Swapping side chains in a nanobody against a Rieske protein

The target is a bacterial Rieske (2Fe-2S) protein: MSEFVAVAQADSVAEGEGRTVEVRGRRFALWRVEGAFHAIDDACPHRGGPLGAGVLQDGRVHCPLHGWAFDPRTGACLSNPERPVACYPTKVEDGVVWIDLQSSQNV

The starting nanobody, numbered sequentially along its chain, is: QWQLVESGGGLVQAGGSLRLSCTASGFTVSNATMGWYRQTAGNEREWVAFIYPSGNTKYADSVKGRFTISRDNAKNTVYLQMNSLKPEDTAVYYCAAGTPSEPDSSWGQGTPVTVSS

Structure prediction before any mutation:
Amino acid sequence: MSEFVAVAQADSVAEGEGRTVEVRGRRFALWRVEGAFHAIDDACPHRGGPLGAGVLQDGRVHCPLHGWAFDPRTGACLSNPERPVACYPTKVEDGVVWIDLQSSQNV
Amino acid sequence: QWQLVESGGGLVQAGGSLRLSCTASGFTVSNATMGWYRQTAGNEREWVAFIYPSGNTKYADSVKGRFTISRDNAKNTVYLQMNSLKPEDTAVYYCAAGTPSEPDSSWGQGTPVTVSS
């Protein structure tokens, strides 16, 4: 069951850029990669670093605190495969980015 | 053992400015990602700004254009210059560090900032 909520204007997020967005008391990292938007939990499972404040290198989001690397498309953690983050479907409609608050992917 | 000490908080009127300082010991700030968080009563800490070893910076949307993070490597100190302060900037501000050698994200006592209307 999906529950899409609006989180950002699409043109407010540049290619390769990420940000932390908050909706209904939950925080997500929203990243624009190769023209598409990807949403994952904001809190890094290591020490809670905000993934929306990270750096994108070679298609992977690196946590600002200790550099753990995540695939924003799937939530997989390349630095420790046992510690993924949830990943959420996105869509763009009328220039607005939506995320589905129900996690749809296993890592 | 490394340590972070915040200072520079206080009471300021809306529209005013403050500069917070975070002095590190036990590690070199230019080798770490340094950041500022803030916390209001009853809420989780939220990140405000980060400066990476490269010198690249990131800001939360709520402070972009008003706050500037910087560092002085000779003093092993990170600053947060806060301009055009608003009452919603009222919080306890904490300095944080991340290093490649798996340091804890240590939090000092914080430095309280009150912005009055």
């Amino acid at each position: 069951m999906s529950e899409f909520v609006a989180v950002a204007q699409a043109d407010s997020v540049a290619e390769g850029e990420g940000r932390t967005v908050e909706v209904r008391g939950r925080r997500f990292a929203l990243w624009r990669v190769e023209g598409a938007f990807h949403a994952i939990d904001d809190a890094c499972p290591h020490r809670g670093g905000p993934l929306g404040a990270g750096v994108l290198q070679d298609g992977r989001v690196h946590c600002p605190l200790h550099g753990w690397a995540f695939d924003p498309r799937t939530g997989a953690c390349l630095s420790n495969p046992e510690r993924p983050v949830a990943c959420y479907p996105t869509k763009v409609e009328d220039g607005v980015v939506w995320i589905d608050l129900q996690s749809s992917q296993n890592v | 053992q490394w340590q972070l000490v915040e200072s520079g908080g206080g009471l300021v009127q809306a529209g005013g400015s403050l500069r917070l300082s975070c002095t590190a010991s036990g590690f070199t700030v230019s080798n770490a990602t340094m950041g500022w968080y803030r916390q209001t009563a009853g809420n989780e800490r939220e990140w405000v700004a980060f400066i990476y070893p490269s010198g690249n910076t990131k800001y939360a949307d709520s402070v972009k254009g008003r706050f500037t993070i910087s560092r002085d490597n000779a003093k092993n100190t990170v600053y947060l210059q806060m301009n055009s302060l608003k009452p919603e900037d009222t919080a306890v501000y904490y300095c944080a560090a991340g290093t490649p050698s798996e340091p804890d994200s240590s939090w000092g006592q914080g430095t309280p900032v009150t912005v009055s209307s």

Every structure and binding outcome here comes from computational prediction, and none has been measured.

Q: The binder's CDR3 loop grazes target His66 with Glu102, and target Arg47, Leu65 and His66 with Ser105. Does swapping Glu102 to Leu and Ser105 to Arg hurt binding?

A: Yes, predicted binding weakens, so the starting design remains the baseline. The mutant has no reliable pose to show which swap is responsible.

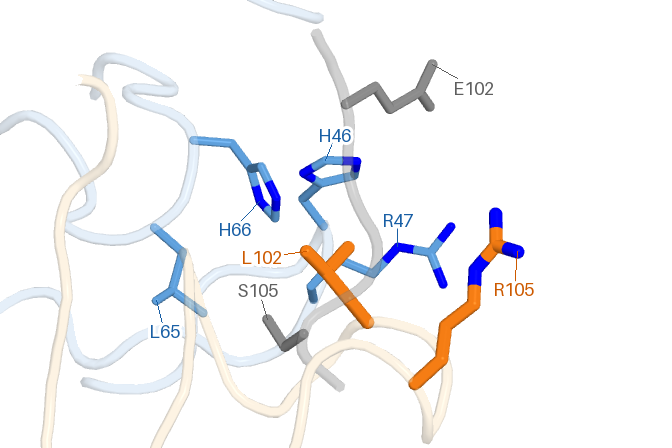
Glu102 to Leu and Ser105 to Arg, laid onto the earlier pose, with old side chains gray, new ones orange, and target His46, Arg47, Leu65 and His66 blue. The close-ups each come from a single predicted structure, whose polar contacts are dashed; only those that persist from model to model count as bonds in the text.

Q: Binder Pro103 skims target His66, and Ser105 has only those light contacts. Does Pro103 to Gly with Ser105 to Pro improve binding?

A: Yes, predicted binding rises sharply, and this mutant becomes the baseline. Pro105 rests against target Arg47 and Leu65, while Gly103 grazes Arg47 and His66. Moving the rigid proline may let the loop fit more closely, though the swaps share the credit here.

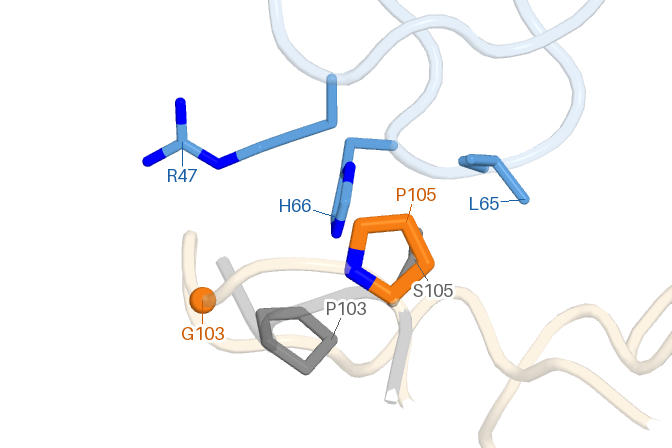
Pro103 to Gly and Ser105 to Pro, with target Arg47, Leu65 and His66.

Q: True or false: Pro105 to Ala, removing the ring that meets target Arg47 and Leu65, changes binding very little.

A: False; modelled binding deteriorates, so proline stays. Alanine only brushes target Leu65 and His66. The ring's packing or stiffness apparently outweighs a new salt bridge between binder Glu46 and target Arg27.

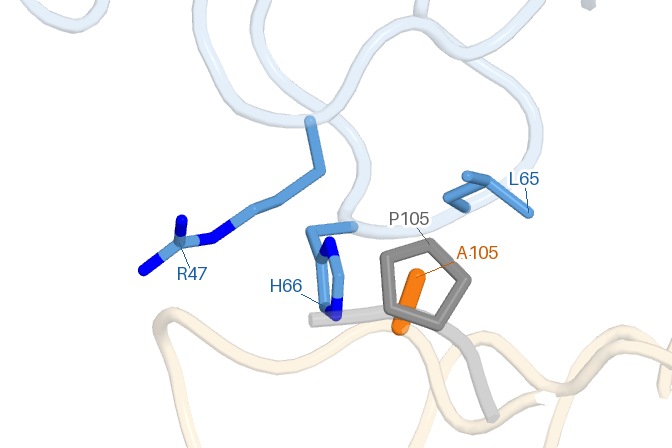
Pro105 to Ala, with target Arg47, Leu65 and His66.

Q: Binder Glu102 lies against target His46 and makes a backbone hydrogen bond to target Arg47. Would you keep Glu102 to Thr or drop it?

A: Drop it; predicted binding suffers badly, and no dependable pose emerges. Short, branched threonine may lack the reach to cover the histidine.

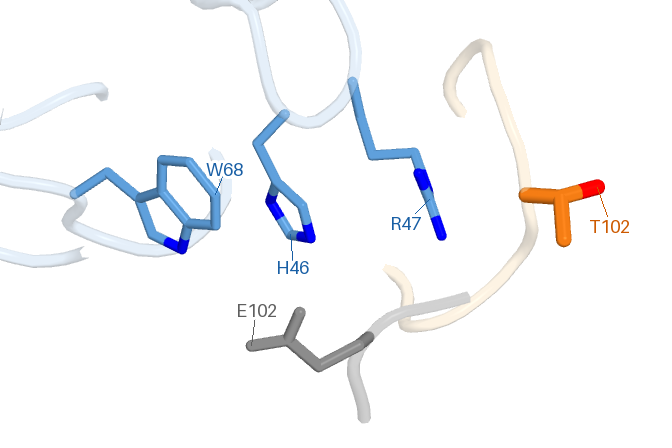
Glu102 to Thr, laid onto the earlier pose, with target His46, Arg47 and Trp68.

Q: Thr57 in the binder's CDR2 has no lasting target contact, and Gly98 in CDR3 just reaches target Leu65 and His66. Would Thr57 to Leu plus Gly98 to Ala be an upgrade?

A: Yes, a predicted upgrade, and both swaps join the baseline. Ala98 presses against target Leu65, while Leu57 finds no steady partner. Binder Asp61 gains packing with target Arg19, and binder Lys58 loses it with target Ala53. A methyl group meeting a greasy leucine plausibly explains the gain, but neither swap is tested alone.

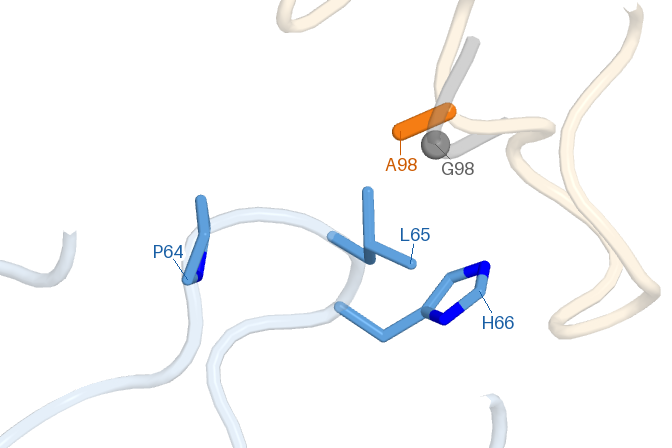
Gly98 to Ala, with target Pro64, Leu65 and His66.

Q: Tyr52 in CDR2 hydrogen-bonds to the backbone of target Ala53 and lies against target Val55 and Pro64. Before Tyr52 to Met goes on an order sheet, does it hurt binding?

A: Yes, computed binding suffers greatly, so tyrosine stays. Methionine keeps only the Val55 contact, suggesting that the ring and hydroxyl matter. Binder Glu102 also loses a hydrogen bond to target His46, and binder Phe50 replaces Pro105 against target Leu65. A new salt bridge from binder Glu44 to target Arg27 does not compensate.

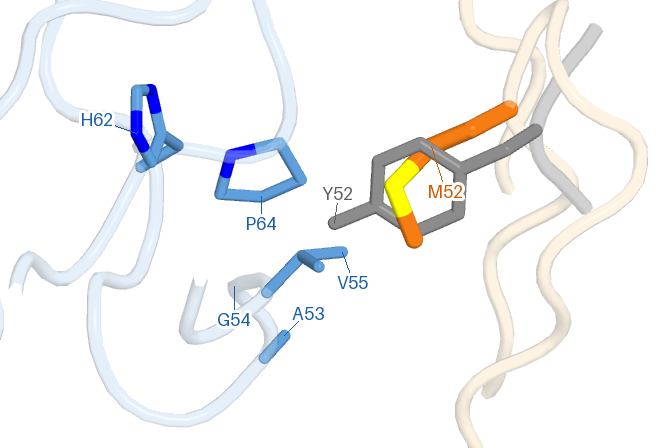
Tyr52 to Met, with target Ala53, Gly54, Val55, His62 and Pro64.

Q: Asp104 in CDR3 forms a salt bridge with target Arg47. Does Asp104 to Tyr hurt binding?

A: Yes, it severely hurts predicted binding and is dropped. No trustworthy pose remains, but losing the negative charge opposite the arginine is a likely cause.

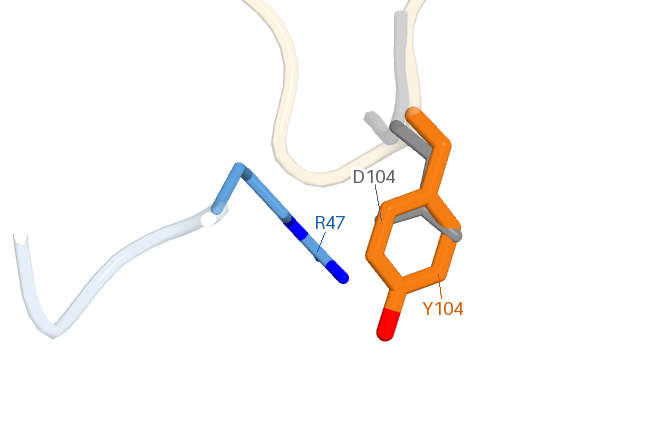
Asp104 to Tyr, laid onto the earlier pose, with target Arg47.

Q: In the baseline, binder Glu102 rests on and hydrogen-bonds to target His46, with a backbone hydrogen bond to target Arg47. Does Glu102 to Leu alone improve binding?

A: No, it is predicted to bind far worse, so glutamate stays. Leucine makes no lasting contact, although binder Asp104 and Pro105 now lean on target Arg47, and binder Glu44 pairs with target Arg27. Together with the threonine result, this suggests a need for a long, polar side chain.

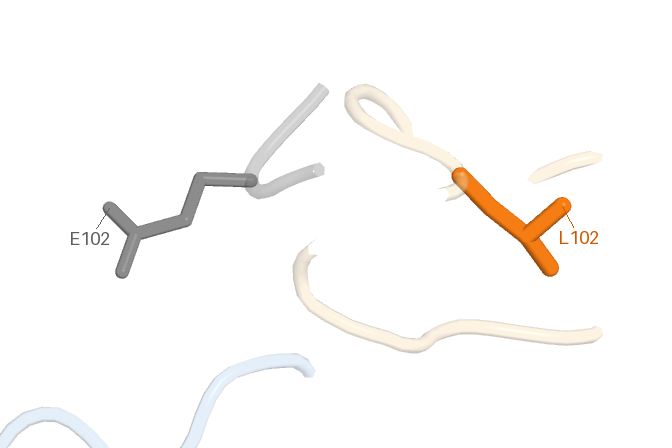
Glu102 to Leu, with the old binder laid onto the new pose and no target residue near enough to draw.

Q: Asn56 in CDR2 only brushes target Val55. True or false: Asn56 to Ile changes binding very little.

A: False; modelled binding improves, and Ile56 enters the baseline. It nestles against Val55, on a target strand, where a hydrocarbon side chain probably suits the valine better than a polar amide does.

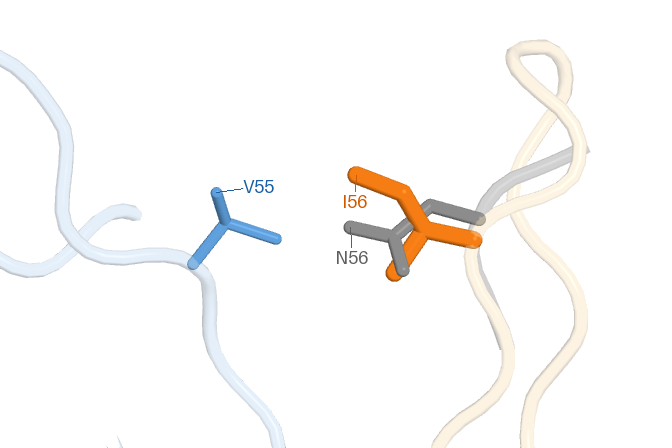
Asn56 to Ile, with target Val55.

Q: Thr33 in CDR1 rests on target Pro64 and hydrogen-bonds to its backbone, while Phe50 in CDR2 covers target Pro50, Ala53 and Pro64. Would you keep a mutant with Thr33 to Val and Phe50 to Tyr?

A: Drop it; expected binding falls steeply. Both positions keep their packing, but valine lacks the hydroxyl for the hydrogen bond. That loss, the cost of tyrosine's hydroxyl in a nonpolar patch, or both could be responsible.

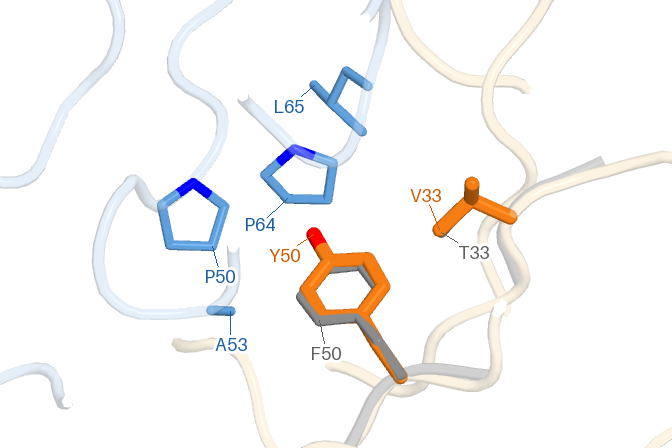
Thr33 to Val and Phe50 to Tyr, with target Pro50, Ala53, Pro64 and Leu65.

Q: Binder Tyr52 still meets target Ala53, Val55 and Pro64, whereas Ser101 in CDR3 has no regular partner. Would Tyr52 to Gln with Ser101 to Glu be an upgrade?

A: No, a large predicted downgrade, and the baseline stands. With no settled pose, the missing tyrosine is the main suspect, though the added charge may contribute.

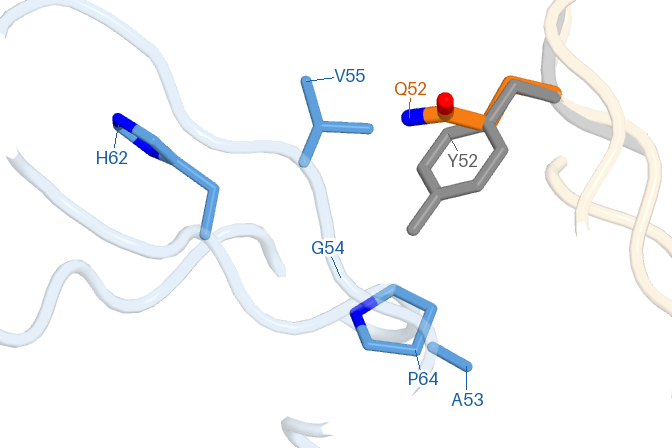
Tyr52 to Gln, laid onto the earlier pose, with target Ala53, Gly54, Val55, His62 and Pro64.

Q: Binder Gly103 now makes a backbone hydrogen bond to target His66. Before anyone orders Gly103 to Val combined with Tyr52 to Gln, does the pair hurt binding?

A: Yes, computed binding suffers heavily, the pose is uncertain, and neither swap is kept. Valine might restrict the loop, but losing the tyrosine could be enough by itself.

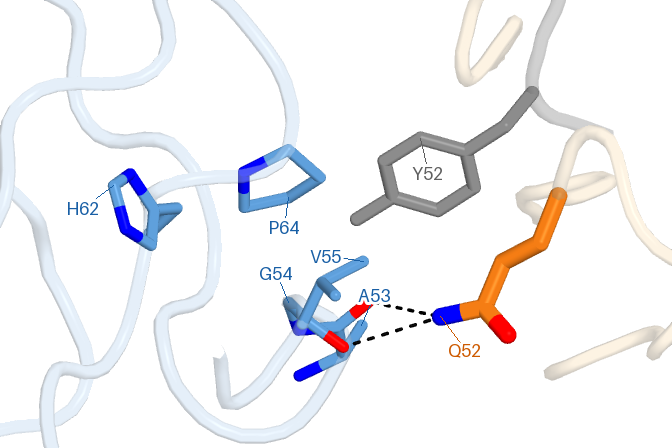
Tyr52 to Gln, with target Ala53, Gly54, Val55, His62 and Pro64.

Q: Tyr52 to Thr keeps a hydroxyl at the position facing target Ala53, Val55 and Pro64. Does it hurt binding?

A: Yes, predicted binding is much weaker, with no clear pose, so tyrosine stays. Threonine is probably too short to put its hydroxyl in the same place or replace the ring's broad surface.

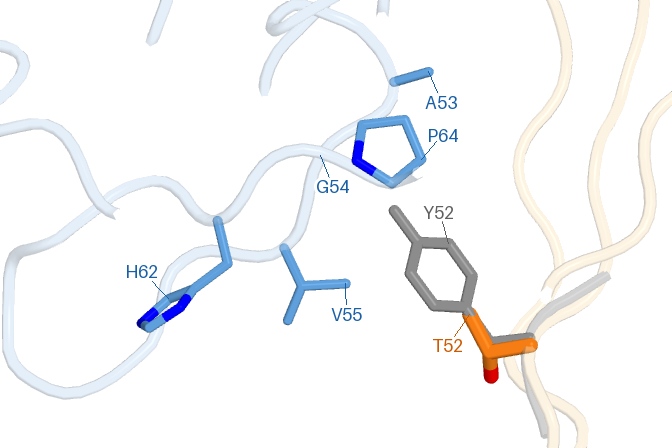
Tyr52 to Thr, laid onto the earlier pose, with target Ala53, Gly54, Val55, His62 and Pro64.

Q: Ser30 in CDR1 makes no persistent contact, and Gly103 has its backbone bond to target His66. Does Ser30 to Asn with Gly103 to Pro improve binding?

A: No, modelled binding is far worse, and the mutant is dropped. Asn30 remains unengaged, and Pro103 makes a backbone bond to target Arg47 instead. Binder Glu102 trades its hold on target His46 and Arg47 for a backbone bond to His66. This suggests that proline reshapes the loop, though its effect is not isolated.

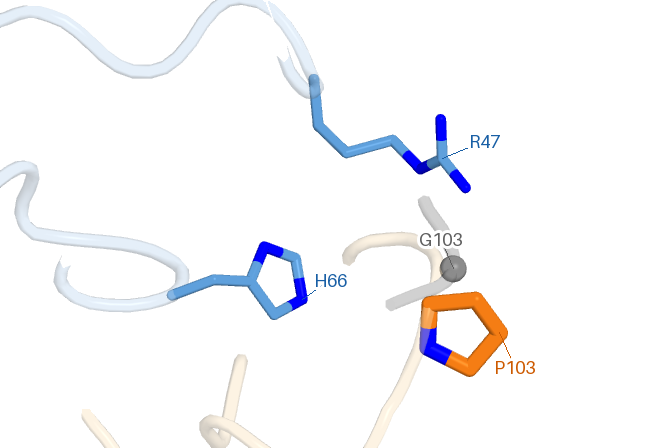
Gly103 to Pro, with target Arg47 and His66.

Q: Binder Tyr52 spans target Ala53, Val55 and Pro64, and Pro105 leans on target Leu65. True or false: Tyr52 to Met with Pro105 to Met changes binding very little.

A: False; predicted binding deteriorates sharply, and the baseline holds. There is no reliable pose to inspect. Since Tyr52 to Met is already very costly alone, this says little about position 105.

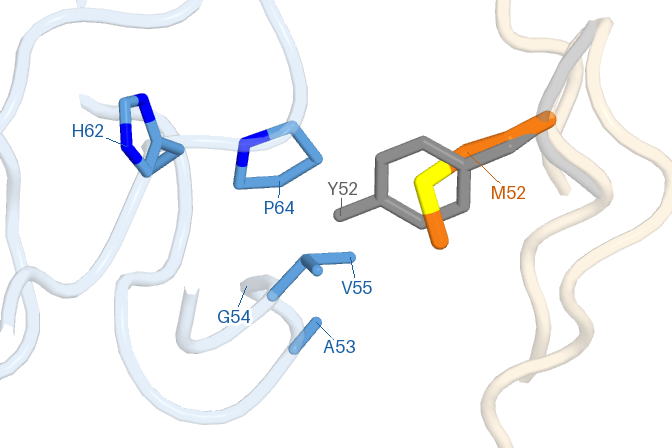
Tyr52 to Met, laid onto the earlier pose, with target Ala53, Gly54, Val55, His62 and Pro64.

Q: Binder Ile56 sits against target Val55, while Ser101 has no steady contact. Would you keep Ile56 to Ala with Ser101 to Arg?

A: Drop it; expected binding suffers. Neither new residue holds a target contact. Alanine is probably too small to reach the valine, although the arginine could also play a part.

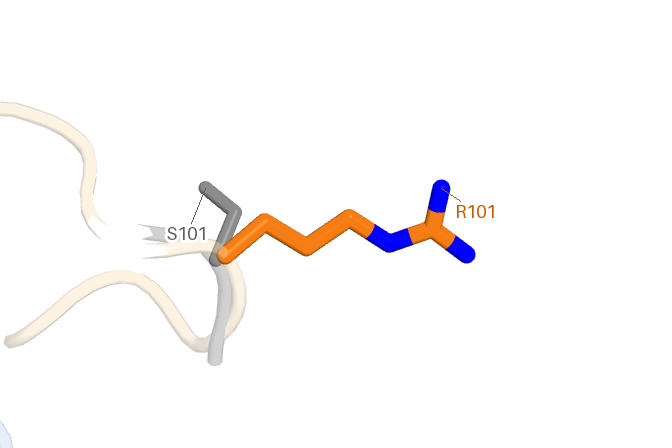
Ser101 to Arg, with no target residue near enough to draw.

The best design carries Asn56 to Ile, Thr57 to Leu, Gly98 to Ala, Pro103 to Gly and Ser105 to Pro, and is predicted to bind far better than the start.

Its sequence is: QWQLVESGGGLVQAGGSLRLSCTASGFTVSNATMGWYRQTAGNEREWVAFIYPSGILKYADSVKGRFTISRDNAKNTVYLQMNSLKPEDTAVYYCAAATPSEGDPSWGQGTPVTVSS

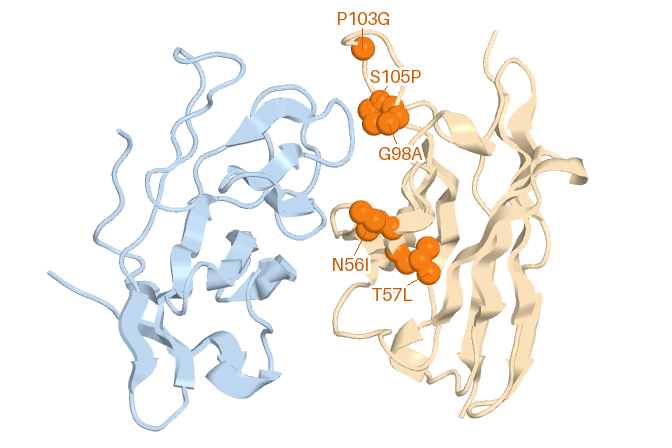
The final complex, with the target pale blue, the binder pale orange, and side chains that differ from the start as orange spheres.

Against target Pro50, Ala53, Val55 and Pro64, the predictions favor aromatic and nonpolar binder residues: Trp47, Phe50, Ile56 and especially Tyr52. Binder Thr33, Tyr52 and Lys58 add hydrogen bonds to the target's backbone. In the framework, Arg45, Trp47 and Asp61 engage target Arg27, Thr20 and Arg19 respectively, though no swap tests them.

In CDR3, the predictions favor acidic Glu102 and Asp104 facing target His46 and Arg47, compact Ala98 and Pro105 against target Leu65, and flexible Gly103 beside target His66. They argue against replacing Tyr52 with a nonaromatic residue, removing either acid, or trimming Pro105 to alanine. With less certainty, because the swaps come in pairs, they also argue against proline at 103, a small residue at 56, and Val33 together with Tyr50.